Scientist: The residue that catches my eye at this site is an aspartate, sitting in a loop among mostly hydrophobic neighbours. The target is a NifU-like N-terminal domain-containing protein from Desulfomicrobium, possibly just one domain of it, and the binder is a nanobody.

Target sequence: MSLSLEDLELRAFDPPHLGMPGWACQAGRWEDCGRFVEIFVAVRDGRIIDVGFLTNIPGDGLVCASAYCDEVLQKTVEEAQALREQDILALFPSPKREDAALQDILRICVDAGVRSITACSPEP

Starting nanobody: QVQLQESGGGLVQPGGSLRLSCAASGTGANLLYAGWYRQAPGKERELVASIMLFDYTLYAESVEGRFTISRDNVKNTLYLQMNSLKPEDTAMYYCRDRATNSWGQGTQVTVSS

Co-folded model of the target and the binder:
């Protein structure tokens, strides 16, 4: 499902999923040079039933983390762990789809998300 | 749990000013990701102003230049300074802690001549 430029502006202003879910496993956190993204997931029966994020990256950080959360919500753990930044970036309109900085932020969100999902997964 | 208590609403003439306060208490109350929302009769609740880490602030276009959000970390209190008030600002105003998804009870602002 494609995102419009207007959708991106709304996500930068009042992003869905900002905050912690009511119950969640351990956060997955990525941090570099003082910037961070935290992703929270709640898992039930091998499926992600709730998501949230916190970040100190304004603008694109809010947009990307919000979009990541939309894409993993209701997926199985396996489906969510297979998700890559290119899959999310493909939902963005041009010229955002070609924006290397945005792609880098999406990669950070995916990495933080995988860390959260791994921390919430049952032992093998 | 975070508890939020708004105050400072009231009746004011067009062009007037009000200052809303939101006192936060309880476990996890720090207002690092917080905002003011408003809801006019028959309309959806909308974000008016938000504040994030390092005092990064955002405003709805309709209030930019007239409203100022701020935070006092010592008092654990969020503020909304509302200047040059217009009748269309009439609404119930709510404080929200975005990190915990906690809401206050609201405080009514009415702007009429």
């Amino acid at each position: 499902m494609s995102l419009s430029l207007e959708d991106l502006e709304l996500r930068a202003f009042d992003p869905p999923h900002l905050g912690m879910p009511g119950w969640a496993c351990q956060a997955g956190r990525w941090e570099d040079c003082g910037r961070f993204v935290e992703i929270f997931v709640a898992v039930r029966d091998g499926r992600i039933i709730d998501v949230g994020f916190l970040t100190n990256i304004p603008g694109d950080g809010l947009v990307c983390a919000s979009a990541y959360c939309d894409e993993v919500l209701q997926k199985t753990v396996e489906e969510a762990q297979a998700l890559r930044e290119q899959d999310i970036l493909a939902l963005f309109p041009s010229p955002k789809r070609e924006d290397a900085a945005l792609q880098d932020i999406l990669r950070i969100c995916v990495d933080a998300g995988v860390r959260s999902i791994t921390a919430c997964s049952p032992e093998p | 749990q975070v508890q939020l208590q708004e105050s400072g609403g009231g009746l004011v003439q067009p062009g007037g000013s009000l200052r809303l306060s939101c006192a936060a208490s309880g476990t996890g109350a720090n207002l690092l990701y917080a905002g003011w929302y408003r809801q006019a009769p028959g309309k959806e609740r909308e974000l008016v102003a938000s504040i994030m880490l390092f005092d990064y602030t955002l405003y709805a276009e309709s209030v930019e230049g007239r409203f100022t959000i701020s935070r006092d970390n010592v008092k654990n209190t969020l503020y909304l300074q509302m200047n040059s008030l217009k009748p269309e600002d009439t609404a119930m105003y709510y404080c929200r802690d975005r990190a915990t998804n906690s809401w206050g009870q609201g405080t009514q602002v009415t702007v009429s001549s």

Numbering runs sequentially along each chain, with no antibody scheme. How does the nanobody sit?

Colleague: Every structure and binding outcome here is computed, and none is measured. Your aspartate is the target's D14, met by the binder's Y37 and R98. Binder L47 and L58 lie against target F13, while Y33 rests on target L18, L54 and T55. CDR2 also reaches target F36, N56, P58 and L62, and binder A99 pairs with the backbone of target M20.

Scientist: Does R98→K render the binder less effective at binding the target?

Colleague: Yes, far less effective, by prediction. In CDR3, R98 forms a salt bridge with target D14, hydrogen-bonds to the P15 backbone and leans on L18. With lysine, no reliable bound arrangement emerges. The charge is unchanged, so I infer that arginine's reach and its broad, hydrogen-bonding guanidinium group matter too.

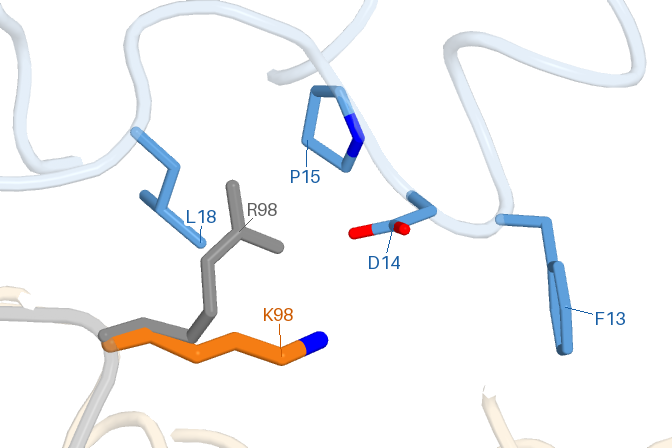
R98→K beside target F13, D14, P15 and L18, with the old side chain in gray, the new one in orange and the target's residues in blue. Only one of the repeated predictions is pictured each time, with dashes for its possible hydrogen bonds; the text goes by what most predictions agree on, which may be fewer bonds.

Scientist: What's Y33→N + Y56→I likely to do to binding?

Colleague: Likely diminish it greatly. Y33, in CDR1, covers target L18, L54 and T55 and hydrogen-bonds to the T55 backbone. Y56, in CDR2, rests on target P58. With both rings gone, the binder has no convincing placement, though I can't divide the blame between the substitutions.

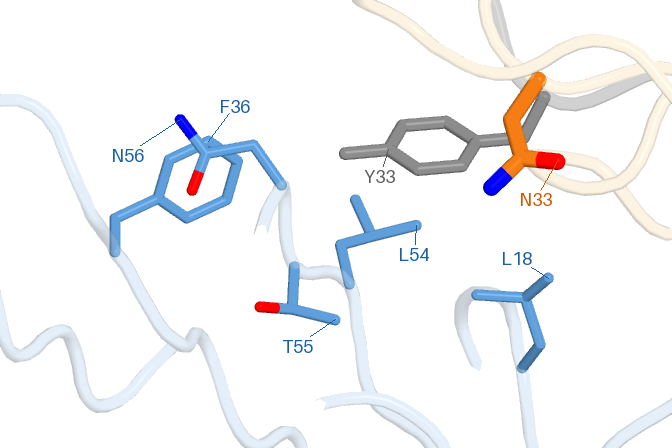
Y33→N, with the variant laid onto the earlier design's pose, near target L18, F36, L54, T55 and N56.

Scientist: Does binding survive Y59→L + R98→Y intact?

Colleague: No, it's predicted to weaken sharply, and the docking becomes uncertain. Y59, in CDR2, only grazes target F13. Tyrosine at 98 can't form the salt bridge to target D14, which makes it a suspect, but this pair doesn't isolate it.

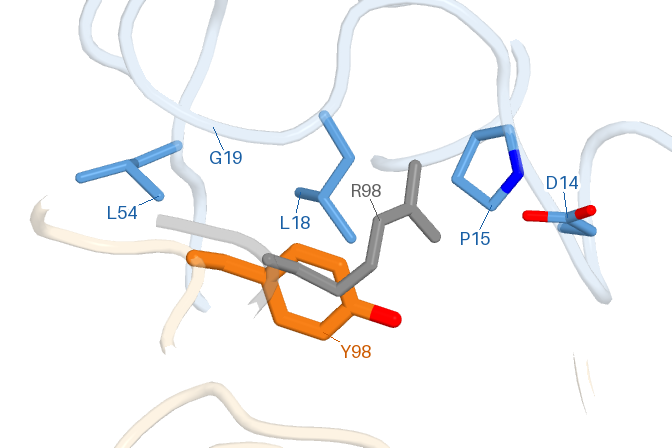
R98→Y near target D14, P15, L18, G19 and L54.

Scientist: Any binding penalty from A34→S?

Colleague: Yes, a large predicted penalty, with no dependable pose. A34, in CDR1, has no lasting contact with the target, so contacts don't explain it. Perhaps a polar group there disturbs the support for neighbouring Y33.

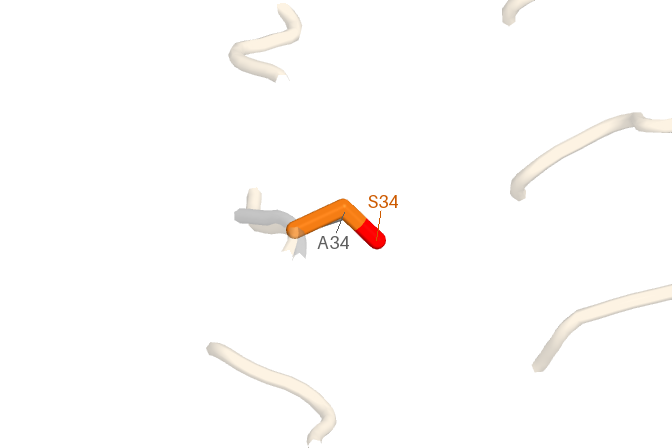
A34→S, with no target residue close enough to be drawn.

Scientist: Would S50→A hurt how this binder sticks to the target?

Colleague: Yes, it's predicted to hurt. S50, in CDR2, just brushes target F13, and the smaller alanine has no consistent contact at all. That's little to lose, so the cause is unclear.

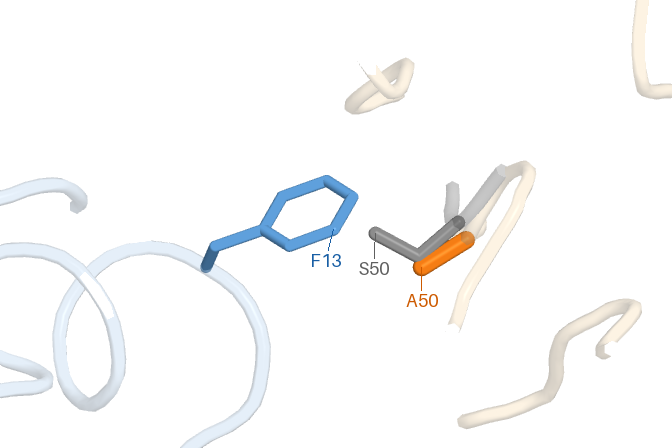
S50→A near target F13.

Scientist: Does Y33→V make the binder less effective?

Colleague: Yes, predicted binding is much poorer, and the model can't settle on a placement. Valine is hydrophobic, but probably too short to span target L18, L54 and T55, and its side chain can't hydrogen-bond to the T55 backbone.

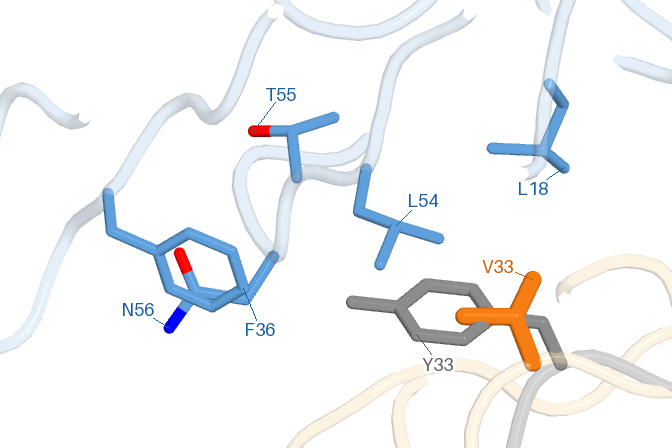
Y33→V near target L18, F36, L54, T55 and N56.

Scientist: What's Y33→K likely to do?

Colleague: Likely diminish binding, plainly though less severely than valine. Again there's no trustworthy pose. Lysine has length and can donate hydrogen bonds, but a flexible, charged chain seems a poor replacement for a flat ring against the target's leucines.

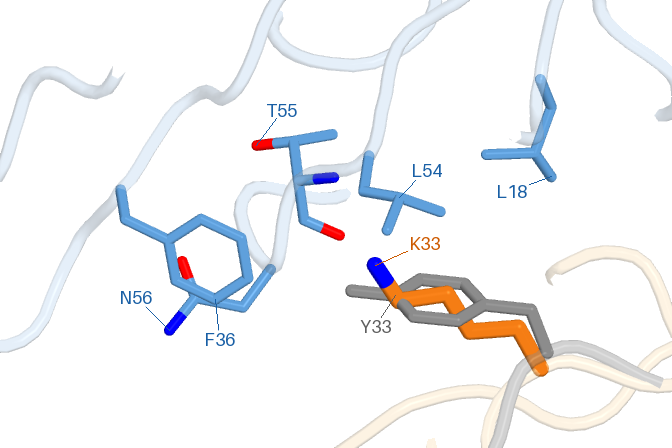
Y33→K, with the variant laid onto the earlier design's pose, near target L18, F36, L54, T55 and N56.

Scientist: Does binding come through Y33→F intact?

Colleague: No, it's expected to weaken drastically, and the pose is again unreliable. Phenylalanine keeps the ring and lacks only the hydroxyl, which points to the hydrogen bond with target T55. Taking these variants together, I infer that the position needs both a ring and a precisely placed polar tip.

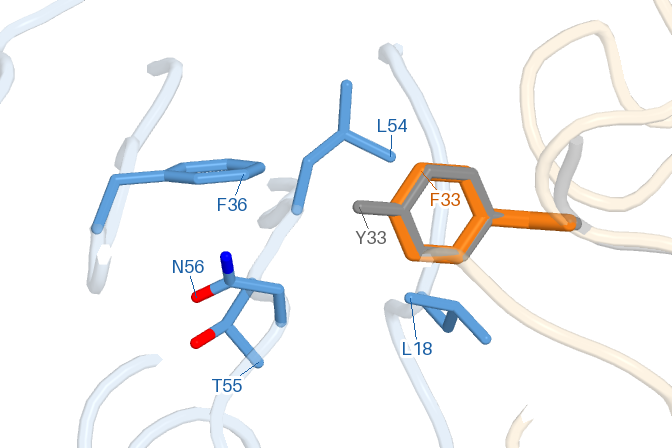
Y33→F near target L18, F36, L54, T55 and N56.

Scientist: Any penalty from Y59→L alone?

Colleague: Yes, a clear one in the prediction. Leucine skims target F13 much as tyrosine does. Elsewhere, binder F54 gains contact with target N56, while binder Y37 stops packing against target D14, so the effect may be an indirect shift in seating. The starting design is still the parent sequence.

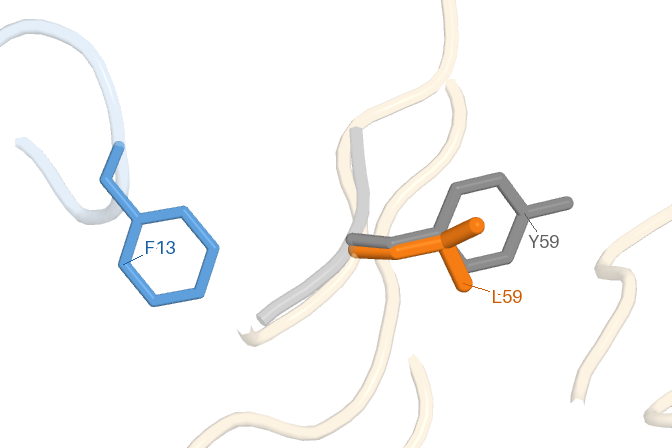
Y59→L near target F13.

Scientist: Would L58→Q hurt how it sticks?

Colleague: No, it's predicted to help, actually. Leucine at this CDR2 position simply lies against target F13. Glutamine keeps that contact and adds a hydrogen bond to the backbone of target A12, and the binder's framework A60 also settles against F13. The amide plausibly satisfies an exposed backbone group while the stem preserves the packing. This becomes the parent sequence.

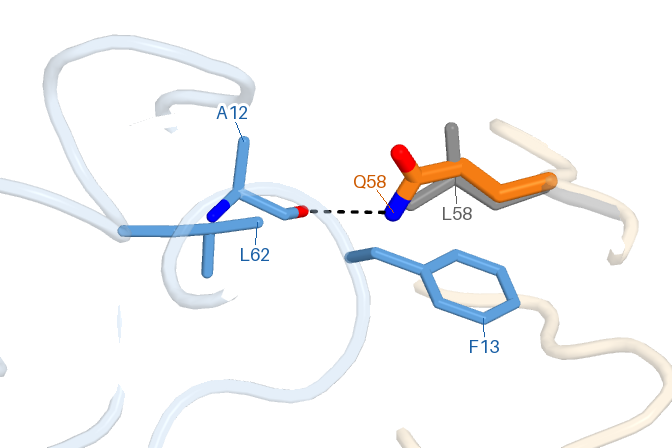
L58→Q near target A12, F13 and L62.

Scientist: Does F54→E, on that parent sequence, make the binder less effective?

Colleague: No, more effective, according to the prediction. In the parent sequence, this CDR2 phenylalanine rests against target N56, and glutamate hydrogen-bonds to it instead. A carboxylate is probably a better partner for that polar loop residue than a nonpolar ring. E54 is carried forward with Q58.

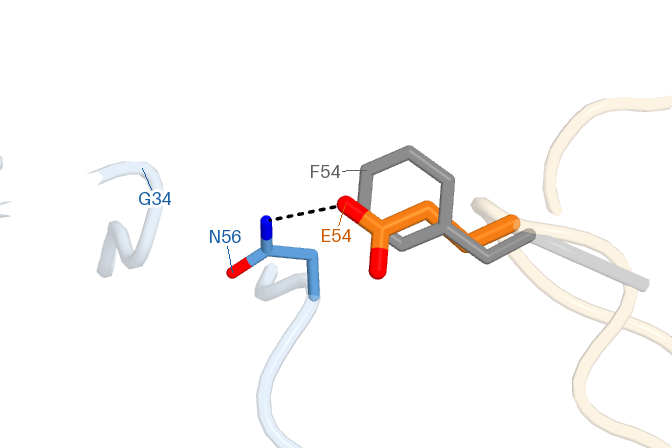
F54→E near target G34 and N56.

Scientist: What's L53→I + A99→V likely to do to binding?

Colleague: Likely enhance it. In CDR2, isoleucine keeps leucine's contact with target N56 but gives up F36. In CDR3, valine keeps the backbone hydrogen bond to target M20 and now packs against that residue as well.

Binder E54 also gains a salt bridge with target R35. Y37's packing on target D14 and R98's bond to the P15 backbone, which had lapsed along the way, return. The gain could come from either substitution or from both, and both join the parent sequence.

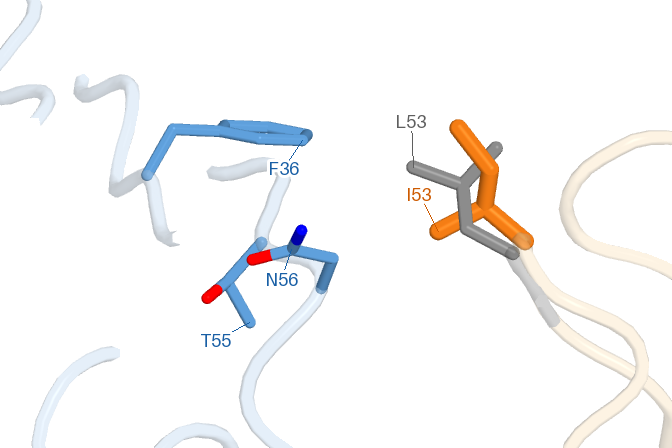
L53→I near target F36, T55 and N56.

Scientist: Does binding survive R98→N + V99→Y intact?

Colleague: No, modelled binding weakens. Asparagine still touches target L18 but loses the D14 salt bridge and the P15 hydrogen bond. Tyrosine keeps the contacts with target M20 and reaches target L54, while binder M52 slips off target P58. The loss of arginine is my suspect, in line with the other changes at 98, but tyrosine's own effect can't be separated out.

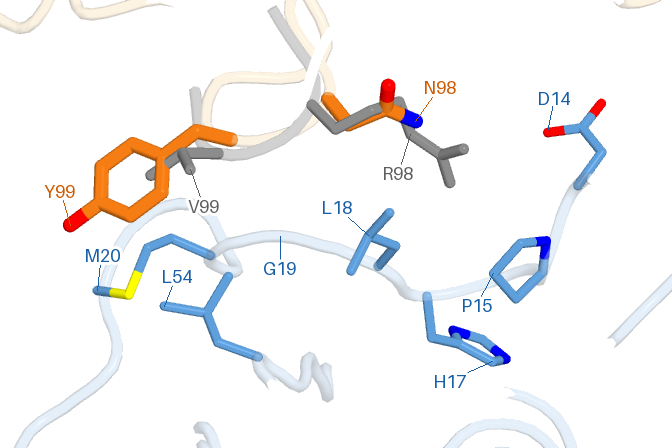
R98→N + V99→Y near target D14, P15, H17, L18, G19, M20 and L54.

Scientist: Any binding penalty from R96→Y?

Colleague: Yes, the predicted penalty is heavy. R96, in CDR3, makes only glancing contact with target D14, and tyrosine makes none that persists. So faint a contact hardly explains the drop. The arginine may supply positive charge near the aspartate, or help shape CDR3.

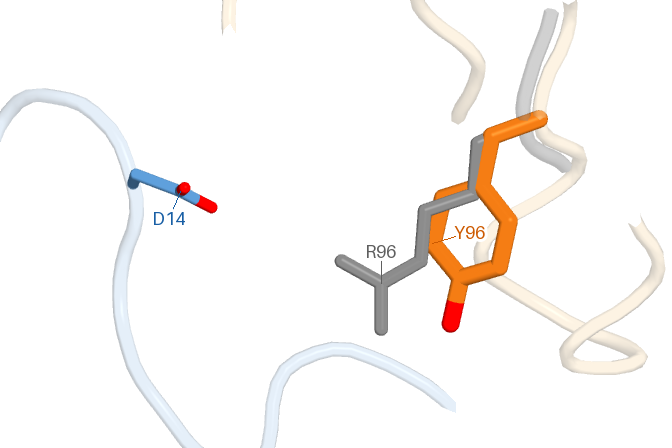
R96→Y near target D14.

Scientist: Would S50→L hurt how the binder sticks?

Colleague: No, likely no real effect. Leucine, like serine, only brushes target F13. Binder Q58 gains a hydrogen bond to the F13 backbone, but M52 loses target N56 and P58, and E54 loses its salt bridge to target R35. Those changes may cancel. Serine's hydroxyl seems dispensable, at least in this parent sequence, but S50 stays.

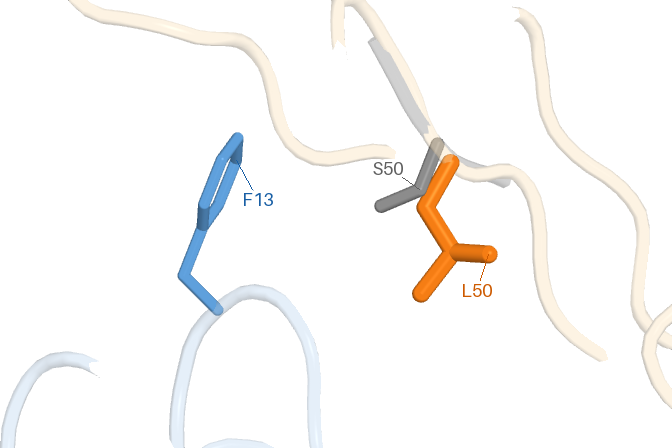
S50→L near target F13.

Scientist: Does Y59→V render the binder less effective?

Colleague: No, it's predicted to be about equally effective. Valine stays at the fringe of target F13, as tyrosine does, so the ring isn't essential here. The contacts don't show why leucine fares worse, and that comparison involves a different parent sequence. Y59 is retained.

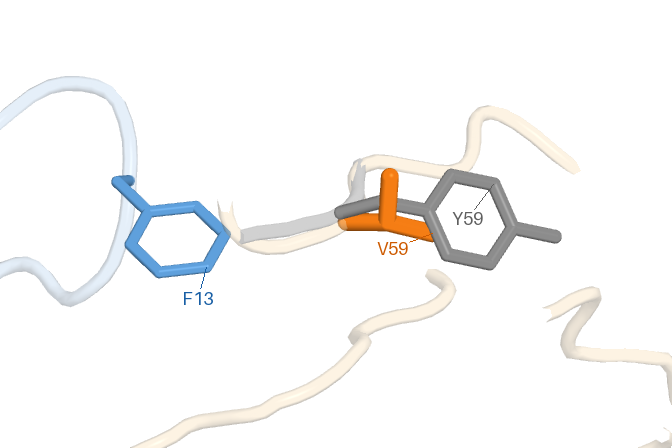
Y59→V near target F13.

Scientist: Which design comes out best overall?

Colleague: The one carrying L53→I + F54→E + L58→Q + A99→V. Its predicted binding is far better than the starting design's, and its interface is modelled with confidence.

Final nanobody: QVQLQESGGGLVQPGGSLRLSCAASGTGANLLYAGWYRQAPGKERELVASIMIEDYTQYAESVEGRFTISRDNVKNTLYLQMNSLKPEDTAMYYCRDRVTNSWGQGTQVTVSS

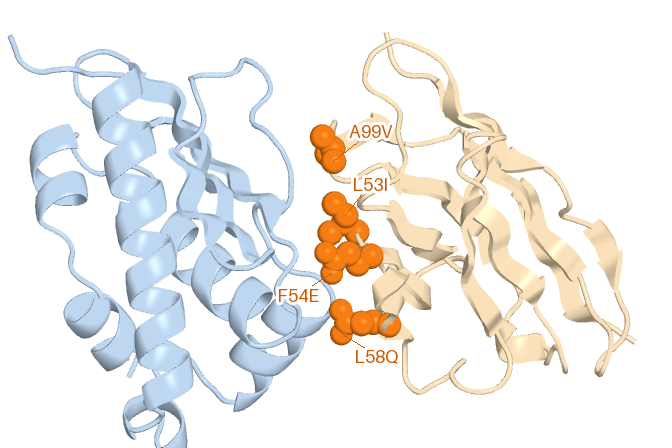
The whole final complex, with the target in pale blue, the binder in pale orange and the side chains that differ from the start as orange spheres.

Scientist: So what does this target want from a binder?

Colleague: The predictions favor tyrosine at binder position 33, covering target L18, L54 and T55 and bonding to the T55 backbone. They favor arginine at 98, engaging target D14 and the P15 backbone, with binder Y37 also meeting D14. Binder L47 and A60 against target F13, M52 across N56, P58 and L62, and Y56 on P58 complete the packing, though none is varied alone.

Around that core, they favor polar side chains that find a specific partner: glutamine at 58 for the target's A12 backbone, and glutamate at 54 for its N56 and R35. Isoleucine at 53 and valine at 99 are favored as a pair, against target N56 and M20.

They argue against even conservative substitutions of Y33 or R98, such as phenylalanine or lysine. They also warn against treating positions with little contact as free: A34→S, S50→A, Y59→L and R96→Y all lower predicted binding, while S50→L and Y59→V bring no gain.